# A nanobody against bacterial aspartate aminotransferase

The surface covered here, on a bacterial aspartate aminotransferase, combines helices, short strands and connecting loops, with hydrophobic side chains set among polar ones. The binder is a 120-residue nanobody that approaches mainly through its CDR2 and CDR3 loops.

Target sequence: MVATILSNEALRAIWEQELTDMRQRIHRMRQLFVNTLQEKGAEQDFSFIINQNGMFSFSGLTKEQVLRLRDEFGVYAVNSGRVNVAGMTPDNMAPLCEAIVAVL

Starting nanobody: EVQLAESGGGLVEPGGSLRLSCAASGRISISDALGWGRQAPGKQRELVATIDFIGDIEYVDSVKGRFTISRDNAKNTVYLQMNSLKPEDTAVYYCNAEKPLDGFFIYESWGQGTQVTVSS

Co-folded model of the target and the binder:
């Protein structure tokens, strides 16, 4: 008879791996975001976004550009230009980046 | 609705320290980012420190090494330890919450603010 009991160390390792996976996915979305902006014709350099951490990112957009995103495209970024990178997907990336390029 | 209640502001000499606290309540969740912004007289409000659910922290350059943000998830409370305070740190300090919405959107909330004055 074998009884398998997860230790606190094993639970911590699982949690740490889940955090690592999440950070890696967010980094991939930052990369896709910057690449898609370039592909859609952005002349500005957005590569600084790749070096940011966490679930949210400063986009570098001005308050005036953020307001145009809201008014003209229905894209609701906060006034600081921060966006939820954790919520970005390959499917929502193209419309987002098209709108951003249009207000640059 | 998110309610944010700041405390800990006051008058302090240059080089001194203050610790700000913010209790978050209402429709707040652990997935929300918490933070601090400040607004000095005649300036726009700026985020100075944020901490998100996965533990990543950002500071504005002018406070790096002097300010430390921390979060107590059990109490939904965020703290800002401010050391080596300078007159240019004088501002109303606001607690901030950033709630992730569907897609790439953020809903942000601000507290009513607490005055920090650093004067010689």

Numbering runs sequentially along each chain, without an antibody scheme. All structures are computed, and every verdict on binding is a prediction from a modeled interface, not a measurement. Each trial mutates the incumbent, the best design so far, and every mutation is in the binder.

## Trial 1: D56M and I106T

In CDR2, D56 forms a salt bridge with target R23 and lies against target N53 and G54. In CDR3, I106 nestles among target F56, V78, R82, V83 and N84.

The binder bearing D56M and I106T is predicted to stick far worse than the incumbent. No reliable pose emerges. A small, polar threonine may fill the largely hydrophobic site poorly, although methionine could also contribute.

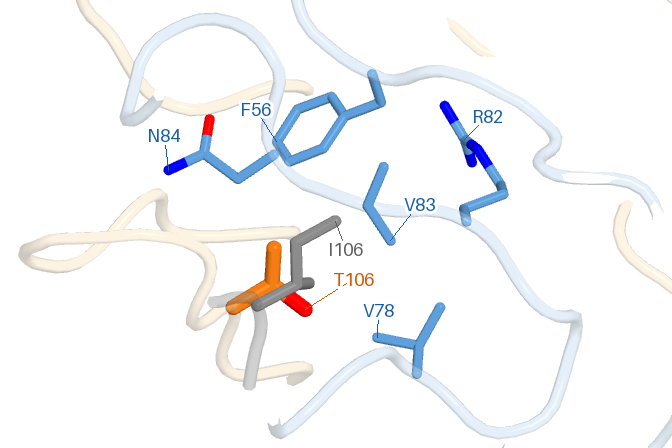
I106T near target F56, V78 and R82, with the old side chain gray, the new one orange and target residues blue. Here and below, any dashes link polar atoms that lie close in one sampled model; some don't hold up in repeat predictions, and the text doesn't count them.

## Trial 2: E98D, F104L and E108Y

All three positions lie in CDR3. E98 pairs with target R82, F104 covers target V75, M88, N92 and L96, and E108 touches target V78.

With these mutations, predicted affinity falls steeply. The model cannot place the variant confidently. Aspartate may be too short to reach the arginine, but the changes cannot be separated.

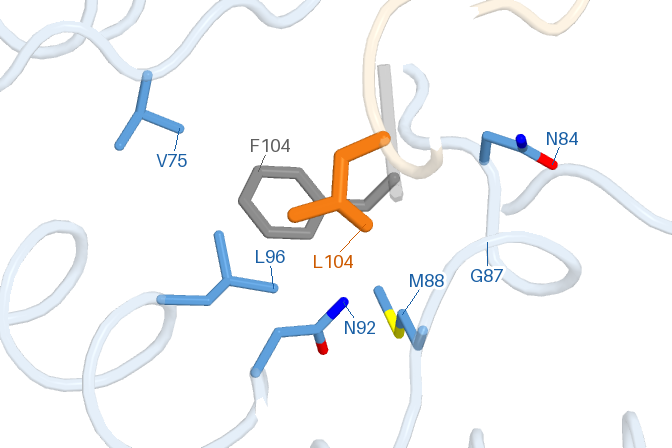
F104L beside target V75, M88, N92 and L96.

## Trial 3: D56S and F104P

Besides its salt bridge, D56 hydrogen-bonds to the backbone of target G54. Besides its ring contacts, F104 makes a backbone hydrogen bond with target N84.

Following D56S and F104P, modeled binding is enhanced, and both are carried forward. Serine gives up the salt bridge but keeps the bond to target G54. Proline retains target N84, M88 and L96 while releasing V75 and N92. Its ring may stiffen CDR3 in a useful shape, though either mutation could supply the gain.

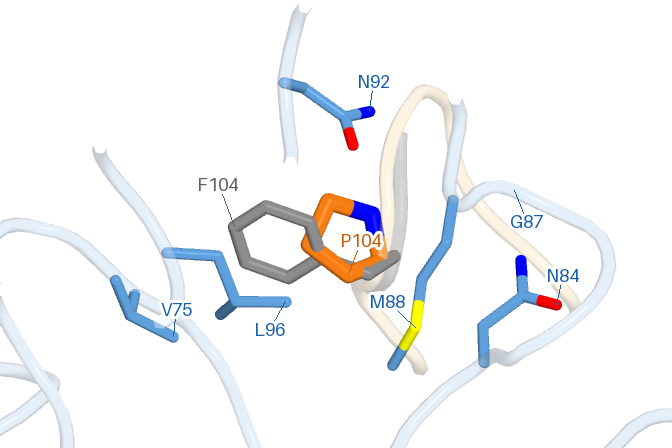
F104P beside target N84, M88 and L96.

## Trial 4: D52E, E98M and G103L

D52 in CDR2 hydrogen-bonds to the backbone of target M55. In CDR3, E98 pairs with target R82, and the backbone of G103 bonds to target N84.

Against the target, this variant is predicted to perform far worse than the incumbent. Its placement is uncertain. Methionine cannot form the salt bridge, and the other mutations add bulk where polar bonds probably need precise geometry.

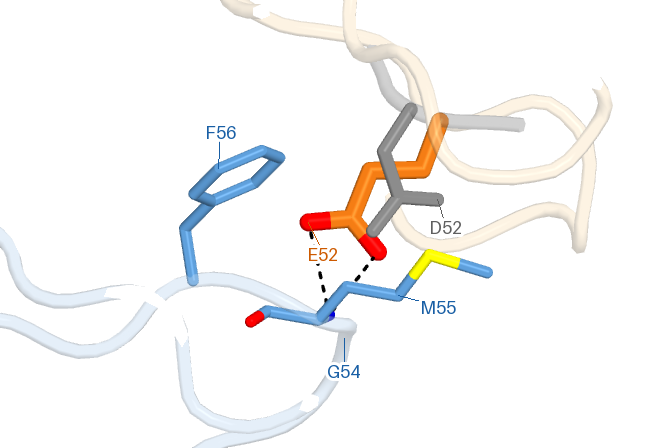
D52E beside target G54, M55 and F56.

## Trial 5: T50F and F105L

T50 in CDR2 only grazes target R82. F105 in CDR3 rests on target V75 and Y76, and its backbone bonds to target N84.

With T50F and F105L installed, the nanobody is expected to be a much inferior binder. No dependable complex is found. A new ring at position 50 might crowd target R82, but this trial alone cannot assign the loss.

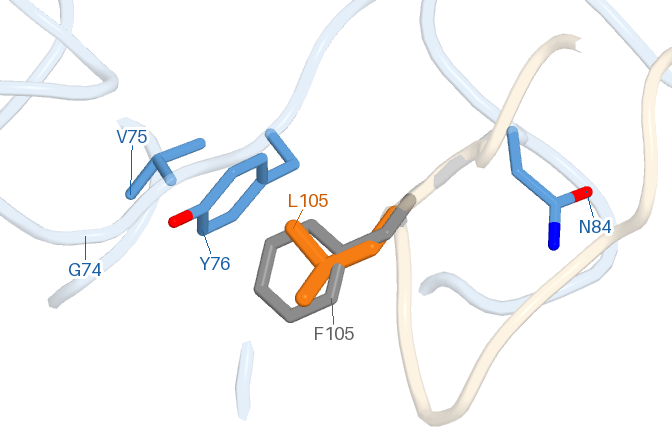
F105L near target V75, Y76 and N84.

## Trial 6: S56D and F105L

S56 touches target N53 and bonds to the backbone of target G54, while F105 lies on target V75 and Y76.

Should the binder carry S56D and F105L, its predicted affinity holds about steady, and the incumbent stays. Aspartate restores the salt bridge to target R23. Leucine contacts target V75, Y76 and A77, while binder I106 loses target V83. Since leucine is tolerated here, T50F becomes the likelier cause of the previous loss.

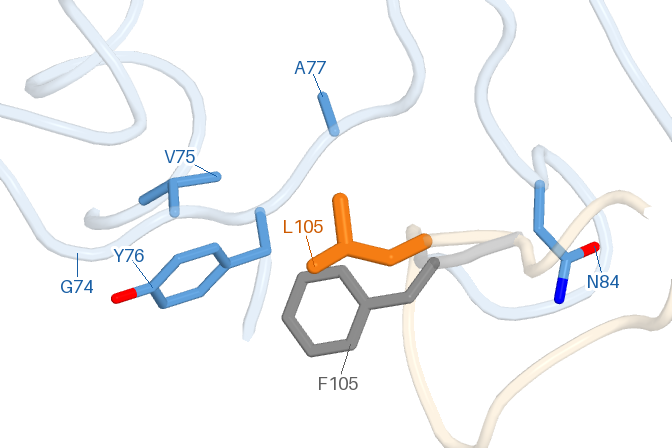
F105L against target V75, Y76 and A77.

## Trial 7: L101Y and G103P

L101 and G103, both in CDR3, hydrogen-bond to target N84 through their backbones.

The binder bearing L101Y and G103P is predicted to hold the target far less well than the incumbent. The model yields no trustworthy pose. Proline lacks an amide hydrogen and cannot adopt many glycine conformations, so it may distort the loop. The tyrosine's share is unknown.

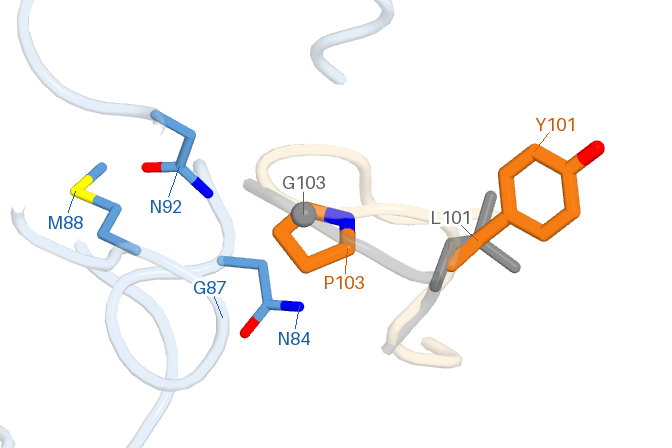
G103P and L101Y near target N84, G87 and M88.

## Trial 8: E58D and E108L

E58 in CDR2 hydrogen-bonds to the backbone of target N53, and E108 lies against target V78.

With this pair, computed affinity drops sharply. There is no convincing pose to inspect. Both mutations look mild, one shortening an acid and the other setting leucine beside valine, and the contacts do not explain so large a loss.

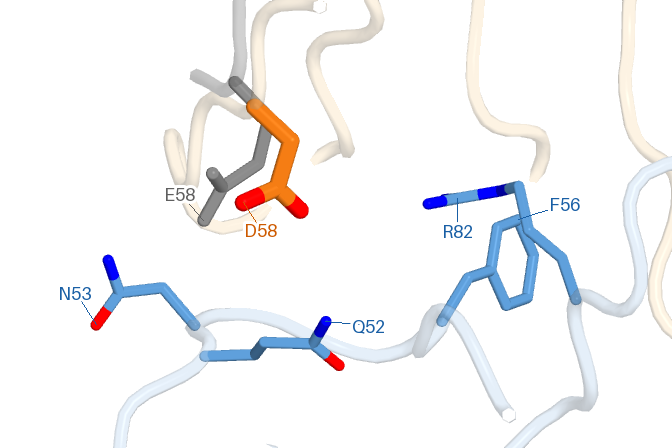
E58D near target N53, F56 and R82.

## Trial 9: F53D, I54V and F105S

In CDR2, F53 contacts target W15, M22 and M55, and I54 contacts target L19, M22, G54 and M55. F105 rests on target V75 and Y76.

Following these mutations, predicted binding is greatly reduced. Aspartate finds no stable partner. Valine keeps a backbone bond to target R23 but packs against target M55 alone, and serine bonds to the backbone of target Y76. Binder L47 and P100 also lose their packing. Placing a charge by the hydrophobic patch while shrinking its neighbor probably loosens CDR2.

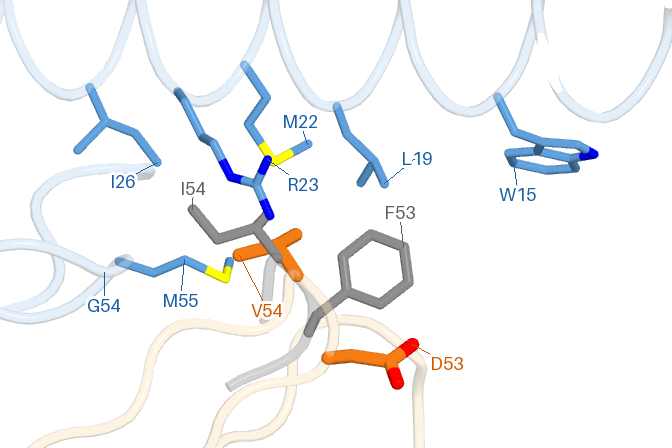
I54V and F53D facing target W15, L19, M22 and M55.

## Trial 10: G55L and S56F

G55 in CDR2 has no lasting target contact. S56 touches target N53 and bonds to the backbone of target G54.

The G55L and S56F variant is predicted to perform worse than the incumbent. Leucine merely brushes target W15, L19 and R23. Phenylalanine lies on target N53 and G54 without the hydrogen bond. Binder I54 gains target R23, but binder L47 loses target F58 and E98 packs less against target R82, suggesting that the bulk shifts the nanobody.

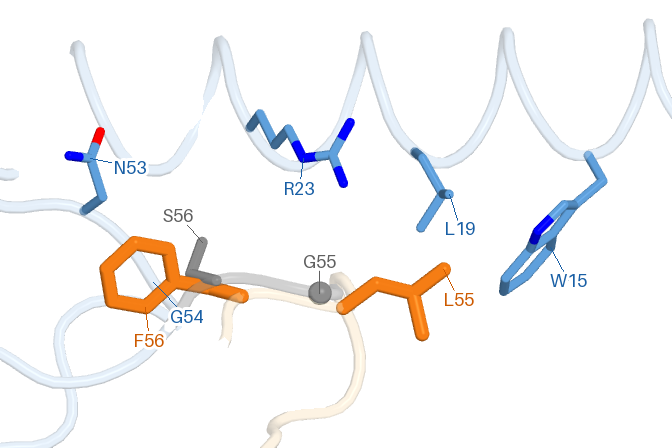
S56F and G55L near target L19, R23, N53 and G54.

## Trial 11: S31G and P100G

S31 in CDR1 skims target M55, and P100 in CDR3 sits against target F56.

With S31G and P100G installed, the nanobody is modeled as an inferior binder. Both glycines make only glancing contacts, and packing against target F58 and R82 is lost elsewhere. Removing proline plausibly costs both a hydrophobic contact and loop rigidity.

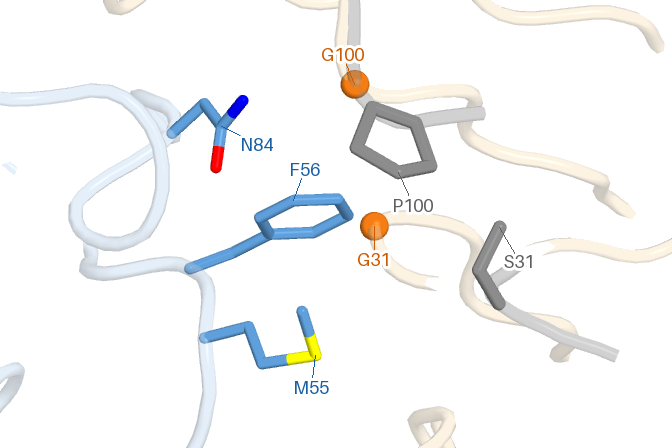
P100G and S31G near target M55, F56 and N84.

## Trial 12: I54L, P100H and E108L

I54 occupies the patch around target L19, M22 and M55. P100 touches target F56, and E108 touches target V78.

Should the binder carry all three mutations, its expected affinity falls a long way. No pose is well supported. P100 and E108 have each been replaced in earlier losing variants, so the loss need not come from the conservative I54L.

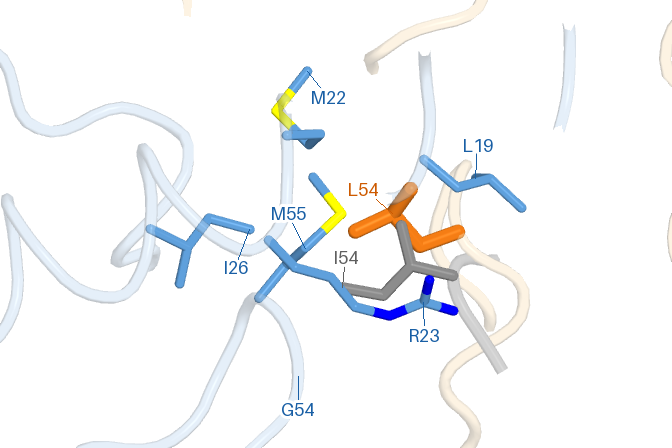
I54L beside target L19, M22, I26 and M55.

## Trial 13: E58Q and F105G

E58 bonds to the backbone of target N53. F105 covers target V75 and Y76 and makes a backbone bond to target N84.

The binder bearing E58Q and F105G is predicted to stick better than the incumbent, and replaces it. Glutamine packs against target F58 and hydrogen-bonds to target R82, while glycine makes only faint contact. Binder E98 loses packing on target R82 but keeps its salt bridge. The neutral amide may suit its aromatic neighbor, or glycine may help CDR3 settle, since binder I106 now has a backbone bond with target Y76.

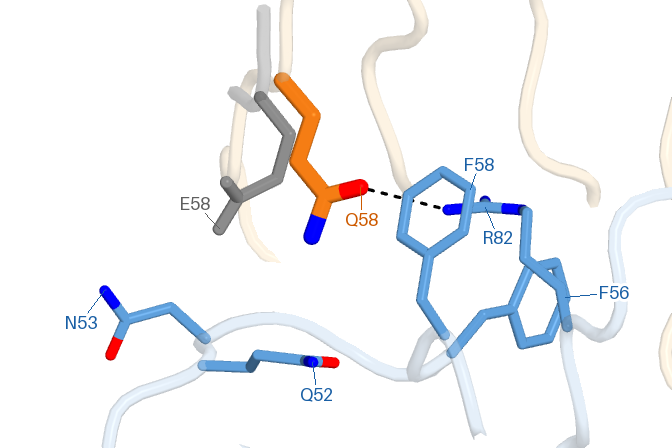
E58Q among target N53, F58 and R82.

## Trial 14: D52Y and I106F

D52 touches target M55 and bonds to its backbone. I106 fills the site formed by target F56, V78, R82, V83 and N84.

With D52Y and I106F, predicted affinity decreases greatly. The variant cannot be docked with confidence. Either aromatic ring may be too large for a position that is already closely fitted.

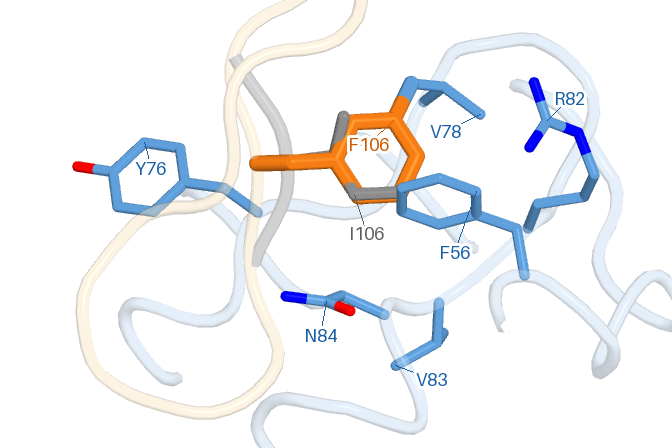
I106F among target F56, V78, R82 and V83.

## Trial 15: F53G, S56A and G105S

F53 contacts target W15, M22 and M55. S56 bonds to the backbone of target G54, and G105 lightly touches target Y76 and N84.

Following these mutations, modeled binding is essentially unaltered, so none is kept. Glycine scarcely reaches target M55, alanine touches target N53, and serine bonds to the backbone of target Y76. Binder L101 loses its bond to target N84, but binder I30 gains target W15, and T50 and E98 pack against target R82. These gains may compensate for the missing ring, whose removal alone seems unlikely to explain trial 9.

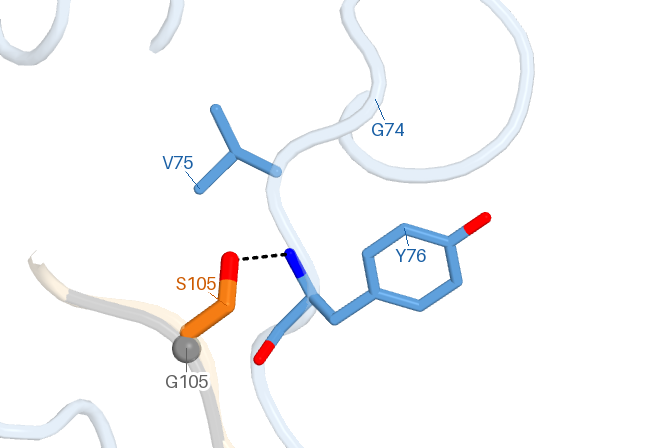
G105S beside target G74, V75 and Y76.

## Trial 16: I54W and P100K

I54 lies against target L19, M22, G54 and M55, while P100 rests on target F56.

Against the target, this variant is predicted to fare far worse than the incumbent. No credible pose results. Tryptophan may overfill the patch, and lysine puts a flexible, charged chain in place of a rigid ring. Either could account for the loss.

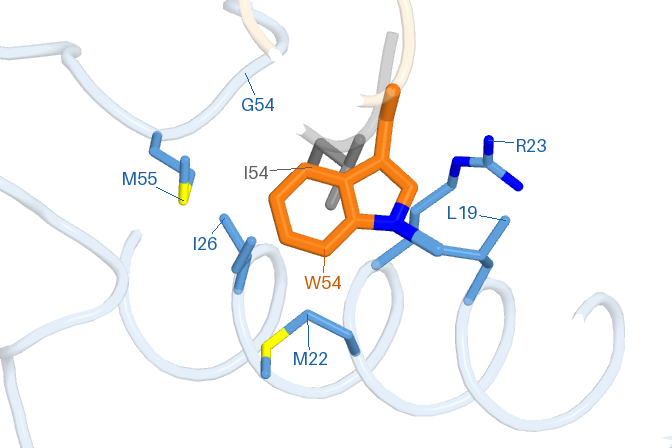
I54W near target L19, M22, R23 and I26.

## Trial 17: E98P and I106A

E98 touches target F56 and pairs with target R82. I106 packs against both and their neighbors.

With E98P and I106A installed, the nanobody is expected to be a far poorer binder. Its position on the target is unresolved. Proline removes the charge and alanine removes most of a hydrophobic side chain, probably weakening the same region twice.

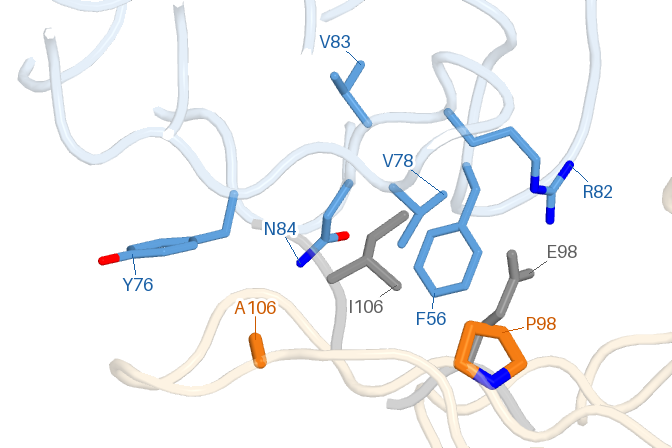
I106A and E98P, laid onto the earlier design's pose, near target F56, V78 and R82.

## Trial 18: S31F, I54F and S56D

S31 grazes target M55. I54 contacts target L19, M22, G54 and M55, and S56 bonds to the backbone of target G54.

Should the binder carry these mutations, its predicted affinity rises, and all three are kept. Binder F54 preserves the old contacts and adds target R23 and I26, while binder F53 gains target L19. F31 still only grazes the target, and D56 keeps the hydrogen bond without regaining its salt bridge. Fuller packing by F54 is the likeliest explanation, though no variant isolates it.

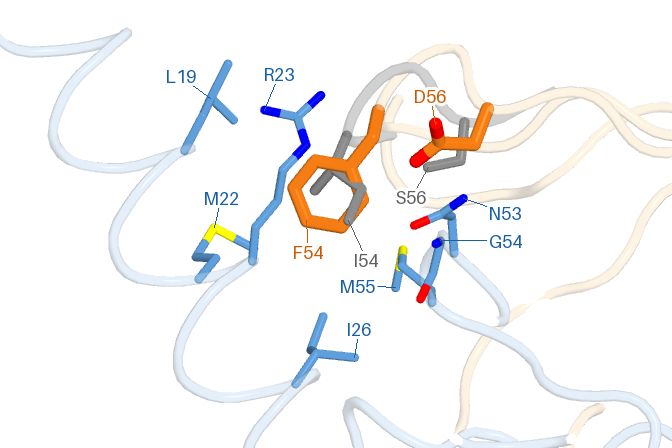
I54F and S56D against target L19, M22, R23, I26 and G54.

## What the target asks of a binder

The best design comes from trial 18. It carries S31F, I54F, E58Q, F104P and F105G, with position 56 back at aspartate. It is predicted to bind far better than the start, with moderate confidence in the modeled interface.

Final nanobody: EVQLAESGGGLVEPGGSLRLSCAASGRISIFDALGWGRQAPGKQRELVATIDFFGDIQYVDSVKGRFTISRDNAKNTVYLQMNSLKPEDTAVYYCNAEKPLDGPGIYESWGQGTQVTVSS

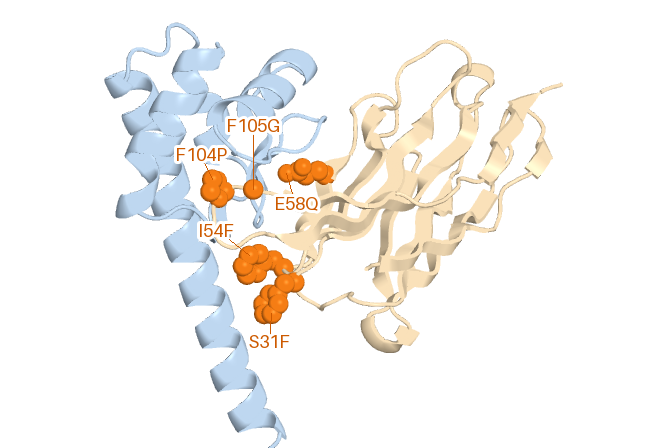
The final complex, with the target pale blue, the binder pale orange and side chains that differ from the start as orange spheres.

Because mutations come in groups, the preferences are inferences. In CDR2, the predictions favor phenylalanine at binder position 54, covering target L19, M22, I26 and M55. Valine, leucine and tryptophan there appear only in losing variants. They also favor D52 for its bond to the target backbone, a small residue at 56 and glutamine at 58 beside target F58. A salt bridge to target R23 appears dispensable.

In CDR3, the predictions favor I106 among target F56, V78 and V83, E98 opposite target R82, and P100 on target F56. Binder L101, G103 and P104 present the backbone bonds to target N84, with P104 also touching target M88 and L96. Position 105 tolerates small side chains and needs no ring.

The predictions argue against added bulk at binder positions 50, 52, 55, 56 and 103, an acid at 53, and the replacements tried for E98, P100, I106 and E108.